Engineer: The target is a bacterial carboxymuconolactone decarboxylase-like domain-containing protein.

Target sequence: MQPGAPAGDTPPPQPPWLSVIEHRDPQFADSYLAMRERILKDGAIPAKYKLLIGMVTDAIAAHPDGVRTLADNARAAGATEPEVTEAVEVGYLYGGTAALVMGANAFGG

Starting antibody Fv, numbered sequentially along each chain: VH: QVQLKESGPGLVAPSQSLSITCTVSGFSLKYFLVNWVRQPPGKGLEWLGMINAVGSTNYNSALKSRLSISKDNSKSQVFLKMNSLHTDDTARYYCAREQQNALKYWGQGTTLTVSS VL: DIQMTQSPASLSASVGETVTITCRASGNLYRGLAWYQQKQGKSPQLLVYYASNLADGVPSRFSGSGSGTQYSLKINSLQPEDFGSYYCQHAADPVRTFGGGTKLEIK

Predicted complex (target, then binder):
């Protein structure tokens, strides 16, 4: 175990619900993953901002695990702390205090 | 277990080019951002650049014209290239994996000496 | 680019003392600041992320604080193993910057 490492060292490559679906219908799961990659890759909107749009959507929909995961994916795609912070604030403007509470899941370990 | 290991030429003459490889294990480069950092002897840490999960790069503004970072996800390798070396480029070169915008895992580093 | 000013550059202290190291940034970091420890001859190790969150396995005598442009690392009750160098780094801009470092020497 390395000293100084944050928790959550090895995030799963996909969410647990997708693994359940994949077991039952792997062809459907493959199609979903291909579409997800097509939508989320760099394009007219850089990937990091698409992932922050997803994070805000999950904050408004009250999905706290999605908020944390998508914020971390956005960071891995190059999002800075000011960018994550402003996205959470946009979620507050349109989703109210409930979305702000969910958005706090973007921070911390 | 997350690991990163740098390998490079050790000794290079001035004006030549550097190529260092960071080989990673325990994680996929598709999901994590990797940084390059160097440390001249007796001095502090200097950030060189990074390559993010989708393959986009950012570089130290002072060194940008001489740096190139790339990766091969299937080989689990990240590459640092630096052109037009001079003796000031003598340093220990590290690769490090970022998580939550911090450098959570570091390689042991590899030393480059630039000397005639 | 955001510039980081870390102070002091060196510091001598006795075991059991409390020390504070500071970093000042040229712009708001939105608490996107990390602290690293580097012992002689070793790779750096993460101590603190998001300005105040301790990394796993870091003793509770370390604490980070700050917001905006000014941040601190505090080490309570110094131990012999705390000897080494300390660096801050921001994540508020795509071009990352380290502070100049602080060498902590145990008297």
């Amino acid at each position: 175990m390395q000293p100084g490492a944050p928790a959550g060292d090895t995030p799963p490559p996909q969410p647990p619900w997708l693994s359940v679906i994949e077991h039952r219908d792997p062809q459907f799961a493959d199609s979903y993953l291909a579409m997800r990659e097509r939508i989320l890759k760099d394009g007219a909107i850089p990937a990091k901002y698409k992932l922050l749009i997803g994070m805000v959507t999950d904050a408004i929909a009250a999905h706290p695990d999605g908020v944390r995961t998508l914020a971390d994916n956005a960071r891995a795609a190059g999002a800075t702390e000011p960018e994550v912070t402003e996205a959470v604030e946009v979620g507050y403007l349109y989703g109210g205090t409930a979305a702000l509470v969910m958005g706090a899941n973007a921070f911390g370990g | 277990q997350v690991q990163l290991k740098e390998s490079g030429p050790g000794l290079v003459a001035p004006s030549q080019s550097l190529s260092i490889t960071c080989t990673v294990s325990g994680f996929s480069l598709k999901y994590f951002l990797v940084n390059w950092v160097r440390q001249p002897p007796g001095k502090g840490l200097e950030w060189l650049g990074m390559i993010n999960a989708v393959g986009s790069t950012n570089y130290n503004s002072a060194l940008k014209s001489r740096l190139s970072i790339s990766k091969d996800n299937s080989k689990s390798q990240v590459f640092l290239k630096m052109n037009s070396l001079h003796t000031d480029d003598t340093a220990r070169y590290y690769c490090a994996r970022e998580q939550q915008n911090a450098l959570k895992y570091w390689g042991q580093g590899t030393t480059l000496t630039v000397s005639s | 680019d955001i510039q980081m000013t870390q102070s002091p550059a060196s510091l001598s202290a006795s075991v059991g003392e409390t020390v504070t190291i500071t970093c000042r940034a040229s712009g708001n970091l939105y608490r996107g600041l990390a602290w690293y420890q580097q012992k002689q001859g070793k790779s750096p190790q993460l101590l603190v992320y998001y300005a105040s969150n301790l990394a796993d396995g870091v003793p509770s005598r370390f604490s980070g604080s700050g917001s905006g442009t000014q941040y601190s690392l505090k080490i309570n009750s110094l131990q012999p193993e705390d000897f080494g160098s300390y660096y801050c780094q921001h994540a508020a801009d795509p071009v990352r910057t380290f502070g100049g470092g602080t060498k902590l020497e145990i008297k």

Analyst: All structures and binding outcomes here are computed predictions, not measurements.

Engineer: What does heavy-chain A53L+R97H with light-chain A92T+D93N do?

Analyst: The predicted effect is strongly negative, so the starting design remains the reference. There, heavy-chain A53 in CDR-H2 lies against target A76, their backbones hydrogen-bonded, and heavy-chain R97 bonds to the target's D9 backbone. Light-chain A92 meets target P82, while light-chain D93 grazes target T80. Leucine may crowd the close backbone pairing, but the candidate has no reliable pose to show which edit matters.

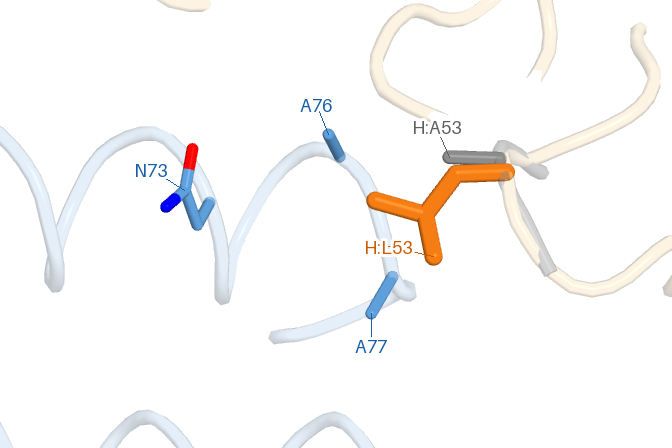
Heavy-chain A53L near target N73, A76 and A77, with the old side chain gray, the new one orange and target residues blue. Throughout, dashed lines are the polar contacts of just the one model drawn; some don't hold up in repeat predictions, and the text doesn't count them.

Engineer: How about heavy-chain A53W with light-chain A91R?

Analyst: That has a large negative predicted effect. Both alanines make backbone-to-backbone hydrogen bonds, the heavy-chain one with target A76 and the light-chain one with target E81. Such bonds need a close approach, which bulky side chains could obstruct, though the new arrangement is uncertain.

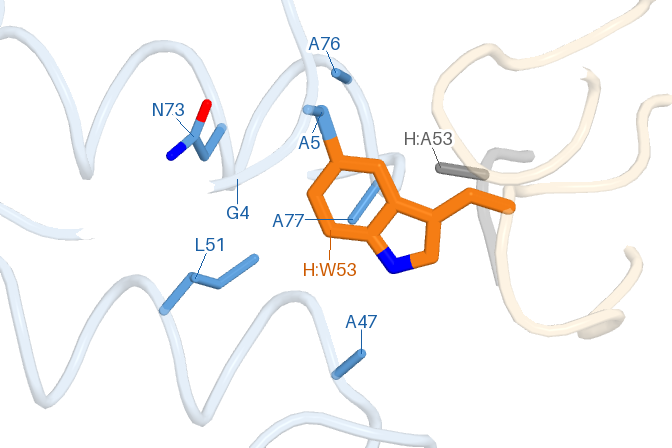
Heavy-chain A53W with target A47, L51, A76 and A77.

Engineer: And light-chain Y49N+Y50S?

Analyst: The predicted effect is negative. Light-chain Y49, in the framework, rests on target G109. Light-chain Y50, in CDR-L2, covers target R75, E81 and F107 and hydrogen-bonds to that arginine. No dependable pose emerges, plausibly because small polar groups cannot replace the rings' broad surfaces.

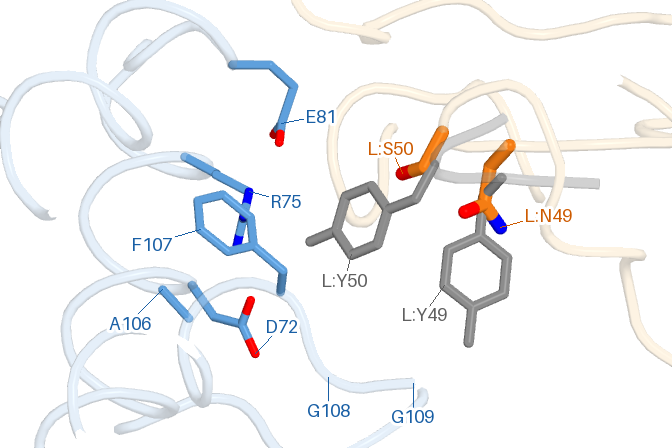
Light-chain Y49N+Y50S with target R75, E81, F107 and G109.

Engineer: What happens with heavy-chain L33F+N101S?

Analyst: It comes out strongly negative in the prediction. Heavy-chain L33 touches target A76. Heavy-chain N101, in CDR-H3, fits against target R75 and E81, bonding to that glutamate and the target's A79 backbone. Serine may be too short to bridge them, or phenylalanine too large for its place; the new contacts are unresolved.

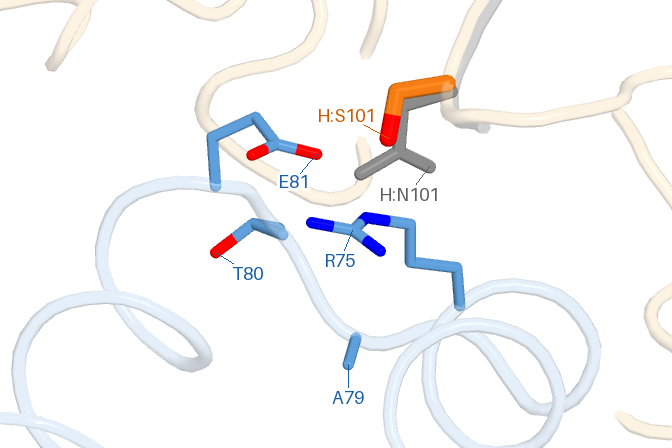
Heavy-chain N101S, overlaid on the reference pose, with target R75, A79 and E81.

Engineer: Take heavy-chain N52Y with light-chain Y30D.

Analyst: The predicted effect is sharply negative, and the binder cannot be placed reliably. Heavy-chain N52 hydrogen-bonds to the target's A77 backbone, a geometry tyrosine is unlikely to reproduce. Light-chain Y30, in CDR-L1, lies over target P82 and T85, where aspartate would offer charge in place of a packing surface.

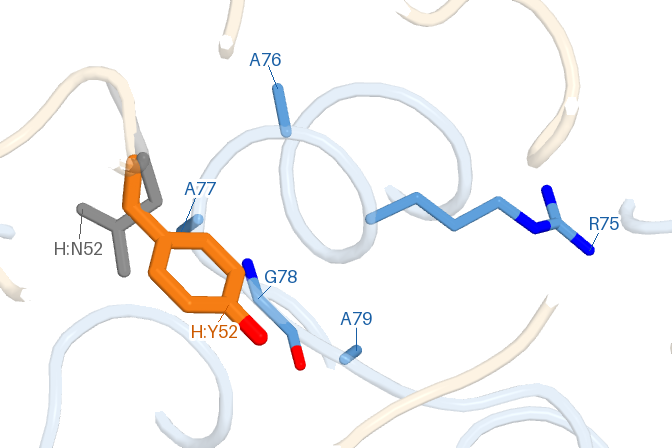
Heavy-chain N52Y, overlaid on the reference pose, with target A76, A77 and G78.

Engineer: What of heavy-chain Q99H+Y105N with light-chain Y30S+D93Q?

Analyst: A large negative effect is predicted. Heavy-chain Q99 and light-chain D93 only brush the target, whereas heavy-chain Y105 lies against target D9 and hydrogen-bonds to it. Losing that ring and the light-chain one over target P82 is a plausible cause, but there is no trustworthy pose to confirm it.

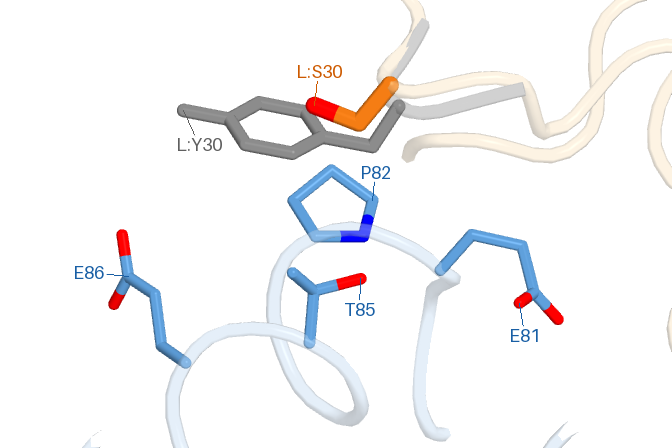
Light-chain Y30S, overlaid on the reference pose, with target P82 and T85.

Engineer: And heavy-chain V54G+Y105N with light-chain Y30Q+D93N?

Analyst: Again the predicted effect is strongly negative, with the placement uncertain. The same tyrosines are removed, and glycine also takes away the side chain that heavy-chain V54 sets against target A47. The repetition suggests the rings matter, without isolating either.

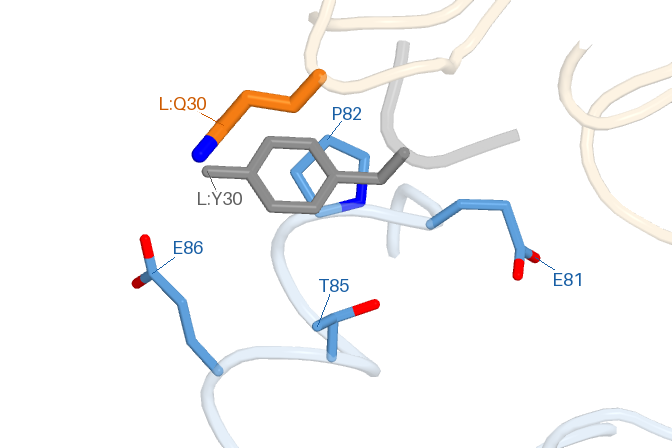
Light-chain Y30Q with target E81, P82 and T85.

Engineer: How does heavy-chain L33I with light-chain Y30W+G32D+Y50W fare?

Analyst: Its predicted effect is neutral, so the reference stands. Heavy-chain I33 still meets target A76. Light-chain W30 keeps target P82 but loses T85, and light-chain W50 keeps target R75 and F107 without the hydrogen bond. Light-chain D32 presses a like charge against target E81, which glycine hardly reached. The pose shifts, costing heavy-chain Q100 and N101 their bonds to the target backbone. Retaining aromatic rings may be what makes this tolerable.

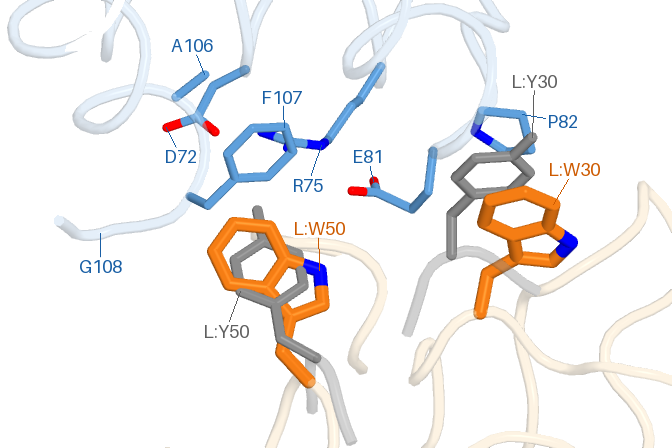
Light-chain Y30W+Y50W with target R75, E81, P82 and F107.

Engineer: What about heavy-chain Y105F with light-chain Y50R?

Analyst: The prediction is essentially unchanged, and neither edit is kept. Heavy-chain F105 loses the tyrosine's hold on target D9. Light-chain R50 preserves the old packing and bonds to the backbones of target F107 and G108, but brings positive charge near target R75. Elsewhere, heavy-chain R97 and Q100 lose bonds while heavy-chain Y31 reaches target P12. The gains and losses may cancel.

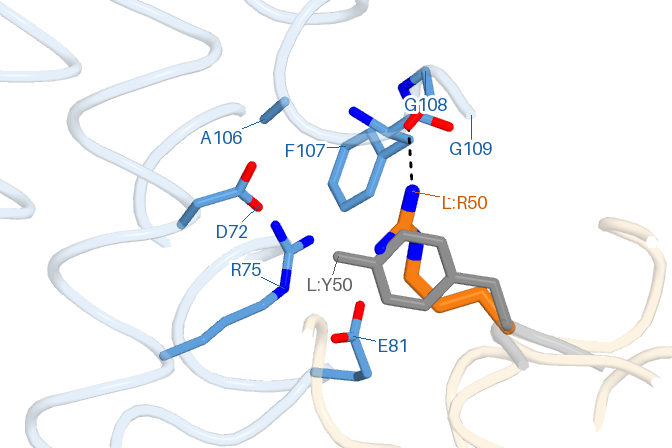
Light-chain Y50R with target R75, E81, F107 and G108.

Engineer: What does heavy-chain Y31F+E98Q give?

Analyst: The predicted effect is positive, and this candidate becomes the reference. Heavy-chain residue 31 only skims target A76 with either ring. Heavy-chain E98 had no lasting contact, but Q98 hydrogen-bonds to the target's R75 backbone. An amide can donate to a backbone carbonyl where a carboxylate cannot, which may explain the gain, although the edits are not separated. Meanwhile, heavy-chain Q100 and N101 lose their bonds to the target backbone.

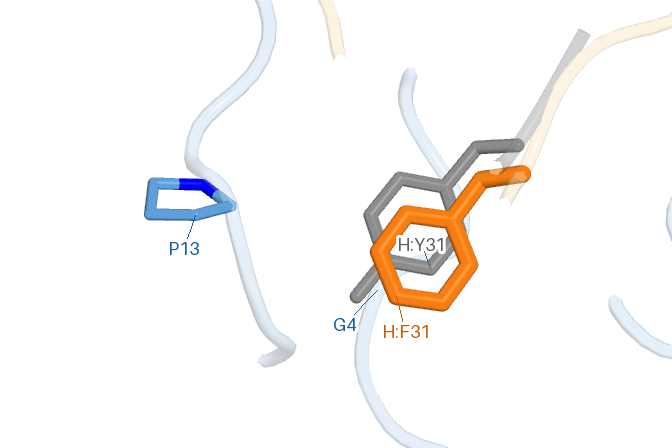
Heavy-chain Y31F with target G4 and P13.

Engineer: From there, what about heavy-chain F31Y+F32Y+A102G+K104E?

Analyst: This is predicted to be strongly negative and yields no credible pose. Heavy-chain F31, F32 and A102 have little or no target contact in the reference, but heavy-chain K104 forms a salt bridge with target D9. Reversing that charge would turn attraction into repulsion, and glycine might also loosen CDR-H3.

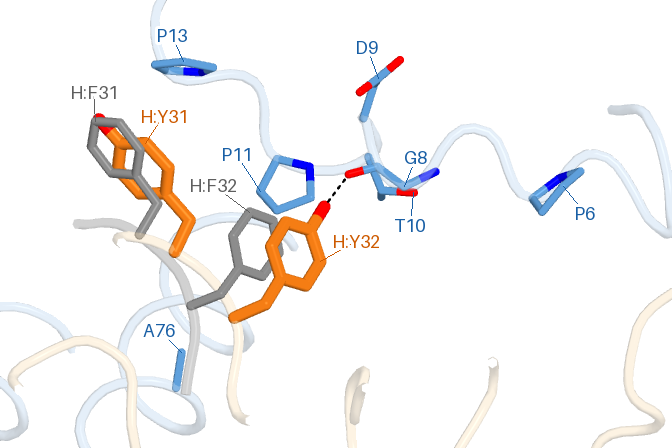
Heavy-chain F31Y+F32Y with target D9, P11, P13 and A76.

Engineer: And heavy-chain F32Y+A53P+Y105W with light-chain Y30R?

Analyst: The predicted effect is negative by a wide margin. Proline lacks a backbone NH and restricts loop shape, so it could disrupt the pairing of heavy-chain A53 with target A76. The edits also alter heavy-chain Y105, which engages target G8 and D9, and remove the light-chain ring from target P82 and T85. With the pose unsettled, these remain possibilities.

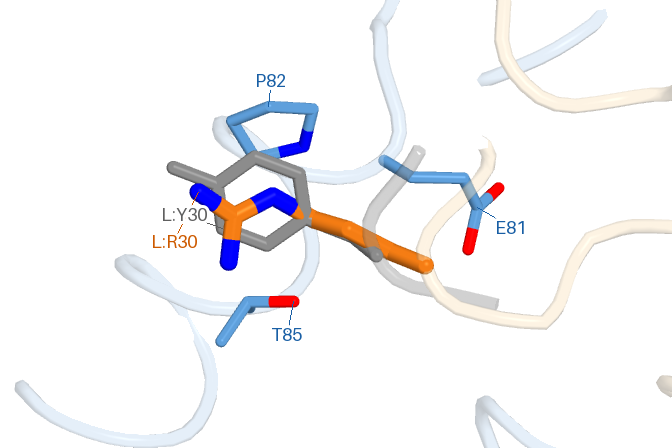
Light-chain Y30R with target E81, P82 and T85.

Engineer: Consider heavy-chain V54F+S56D+Q100K with light-chain A91S.

Analyst: A positive effect is predicted, and all four edits enter the reference. Heavy-chain V54 touched target D42 and A47; phenylalanine spreads across target K41, A47, L51 and A77, a largely nonpolar patch suited to a ring. Heavy-chain Q100 was hardly engaged, whereas lysine forms a salt bridge with target D72, bonds to the target's G108 backbone and rests on its G109. Heavy-chain N101 regains its bond to target A79, and light-chain S91 keeps the backbone bond with target E81. Heavy-chain D56 trades a hydrogen bond to target D42 for a like-charge approach, so it may be a cost the others outweigh.

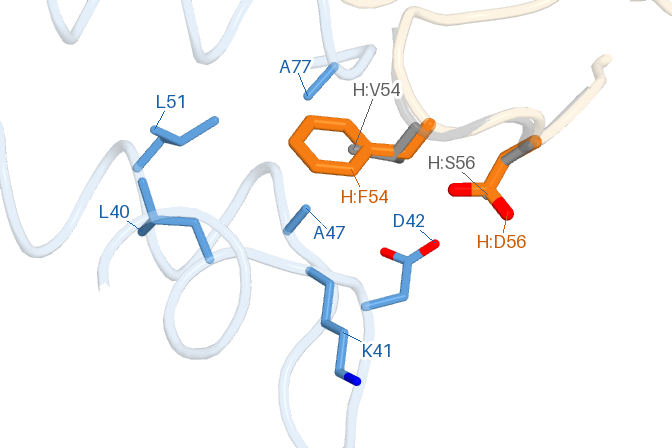
Heavy-chain V54F+S56D with target K41, D42, A47, L51 and A77.

Engineer: How about heavy-chain F31W+A53S+K100G with light-chain A92V?

Analyst: Its predicted effect is strongly negative, leaving no clear binding mode. Glycine removes the salt bridge from heavy-chain K100 to target D72 and adds flexibility. The other edits could disturb heavy-chain F31 on target P12, heavy-chain A53 at target A76 and light-chain A92 on target P82, so the blame may be shared.

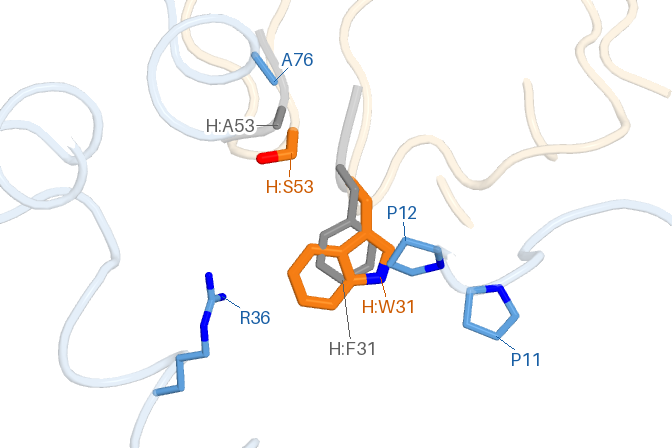
Heavy-chain F31W+A53S, overlaid on the reference pose, with target P11, P12 and A76.

Engineer: What does heavy-chain K30M with light-chain Y50F do?

Analyst: The predicted effect is neutral, and the reference holds. Heavy-chain residue 30 has no stable target contact in either form. Light-chain F50 gives up the hydrogen bond to target R75 but still covers target R75, E81 and F107, suggesting the hydroxyl is dispensable.

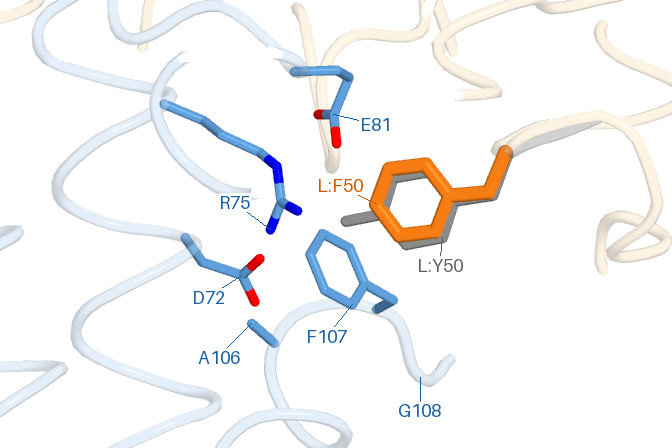
Light-chain Y50F with target R75, E81 and F107.

Engineer: And heavy-chain S28N with light-chain Y50F?

Analyst: Here the predicted effect is positive, and both edits carry forward. Light-chain F50 again keeps the packing without the bond, and heavy-chain residue 28, in CDR-H1, makes no persistent contact before or after. The comparison with the previous candidate points to the differing heavy-chain edit, but the contacts do not explain the gain.

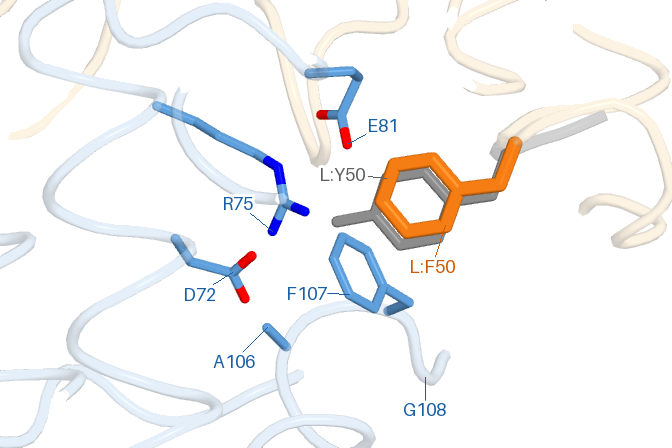
Light-chain Y50F with target D72, R75, E81 and F107.

Engineer: What about heavy-chain F54V with light-chain S91Y?

Analyst: The prediction shows a large negative effect and no reliable pose. Valine would cover less of the target's A47 and L51 patch, although earlier references accommodated it. Tyrosine may crowd the backbone bond between light-chain residue 91 and target E81, as arginine may have done.

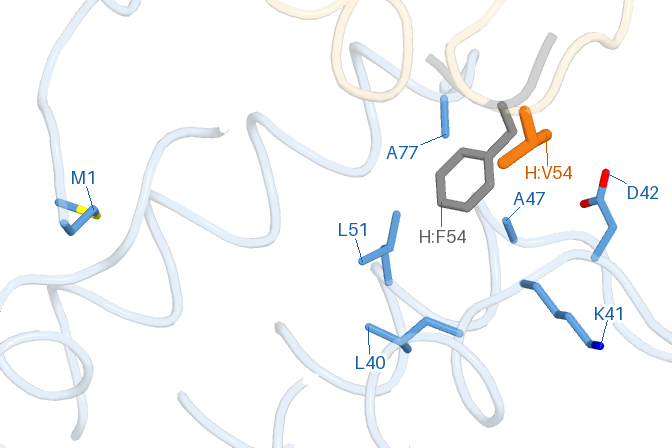
Heavy-chain F54V with target K41, A47, L51 and A77.

Engineer: Which design is best overall?

Analyst: The one carrying heavy-chain S28N+Y31F+V54F+S56D+E98Q+Q100K and light-chain Y50F+A91S. Relative to the start, the predicted effect is strongly positive, and the interface is modelled with confidence.

Its sequence: VH: QVQLKESGPGLVAPSQSLSITCTVSGFNLKFFLVNWVRQPPGKGLEWLGMINAFGDTNYNSALKSRLSISKDNSKSQVFLKMNSLHTDDTARYYCARQQKNALKYWGQGTTLTVSS VL: DIQMTQSPASLSASVGETVTITCRASGNLYRGLAWYQQKQGKSPQLLVYFASNLADGVPSRFSGSGSGTQYSLKINSLQPEDFGSYYCQHSADPVRTFGGGTKLEIK

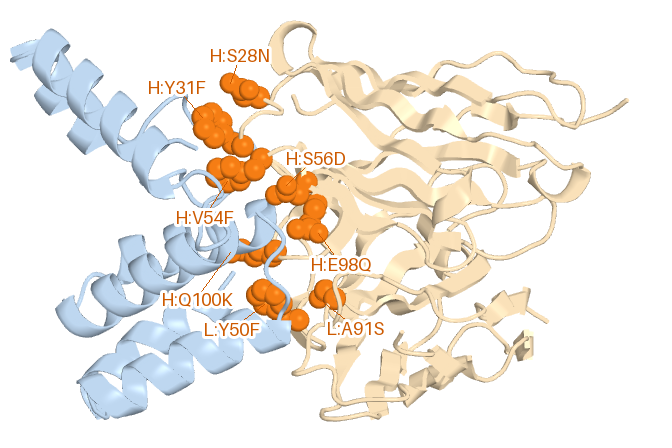
The final complex, with the target pale blue, the binder pale orange and side chains that differ from the start as orange spheres.

Engineer: What does this target want from a binder?

Analyst: The predictions favor close hydrogen bonding along the target's R75 to E81 stretch: amides at heavy-chain 52, 98 and 101, and small residues at heavy-chain 53 and light-chain 91, where backbones pair. Around that, they favor rings at heavy-chain 54 over target A47 and L51, and at light-chain 30 over target P82. Light-chain 50 suits a large side chain against target R75 and F107, with no hydroxyl required. Lysines at heavy-chain 100 and 104 complement target D72 and D9, and heavy-chain Y105 also engages that D9.

They disfavor bulk at the backbone pairings, proline at heavy-chain 53, small polar replacements for the contacting rings, and removing or reversing those lysines' charges. Because every candidate combines edits, each preference for a single position is an inference.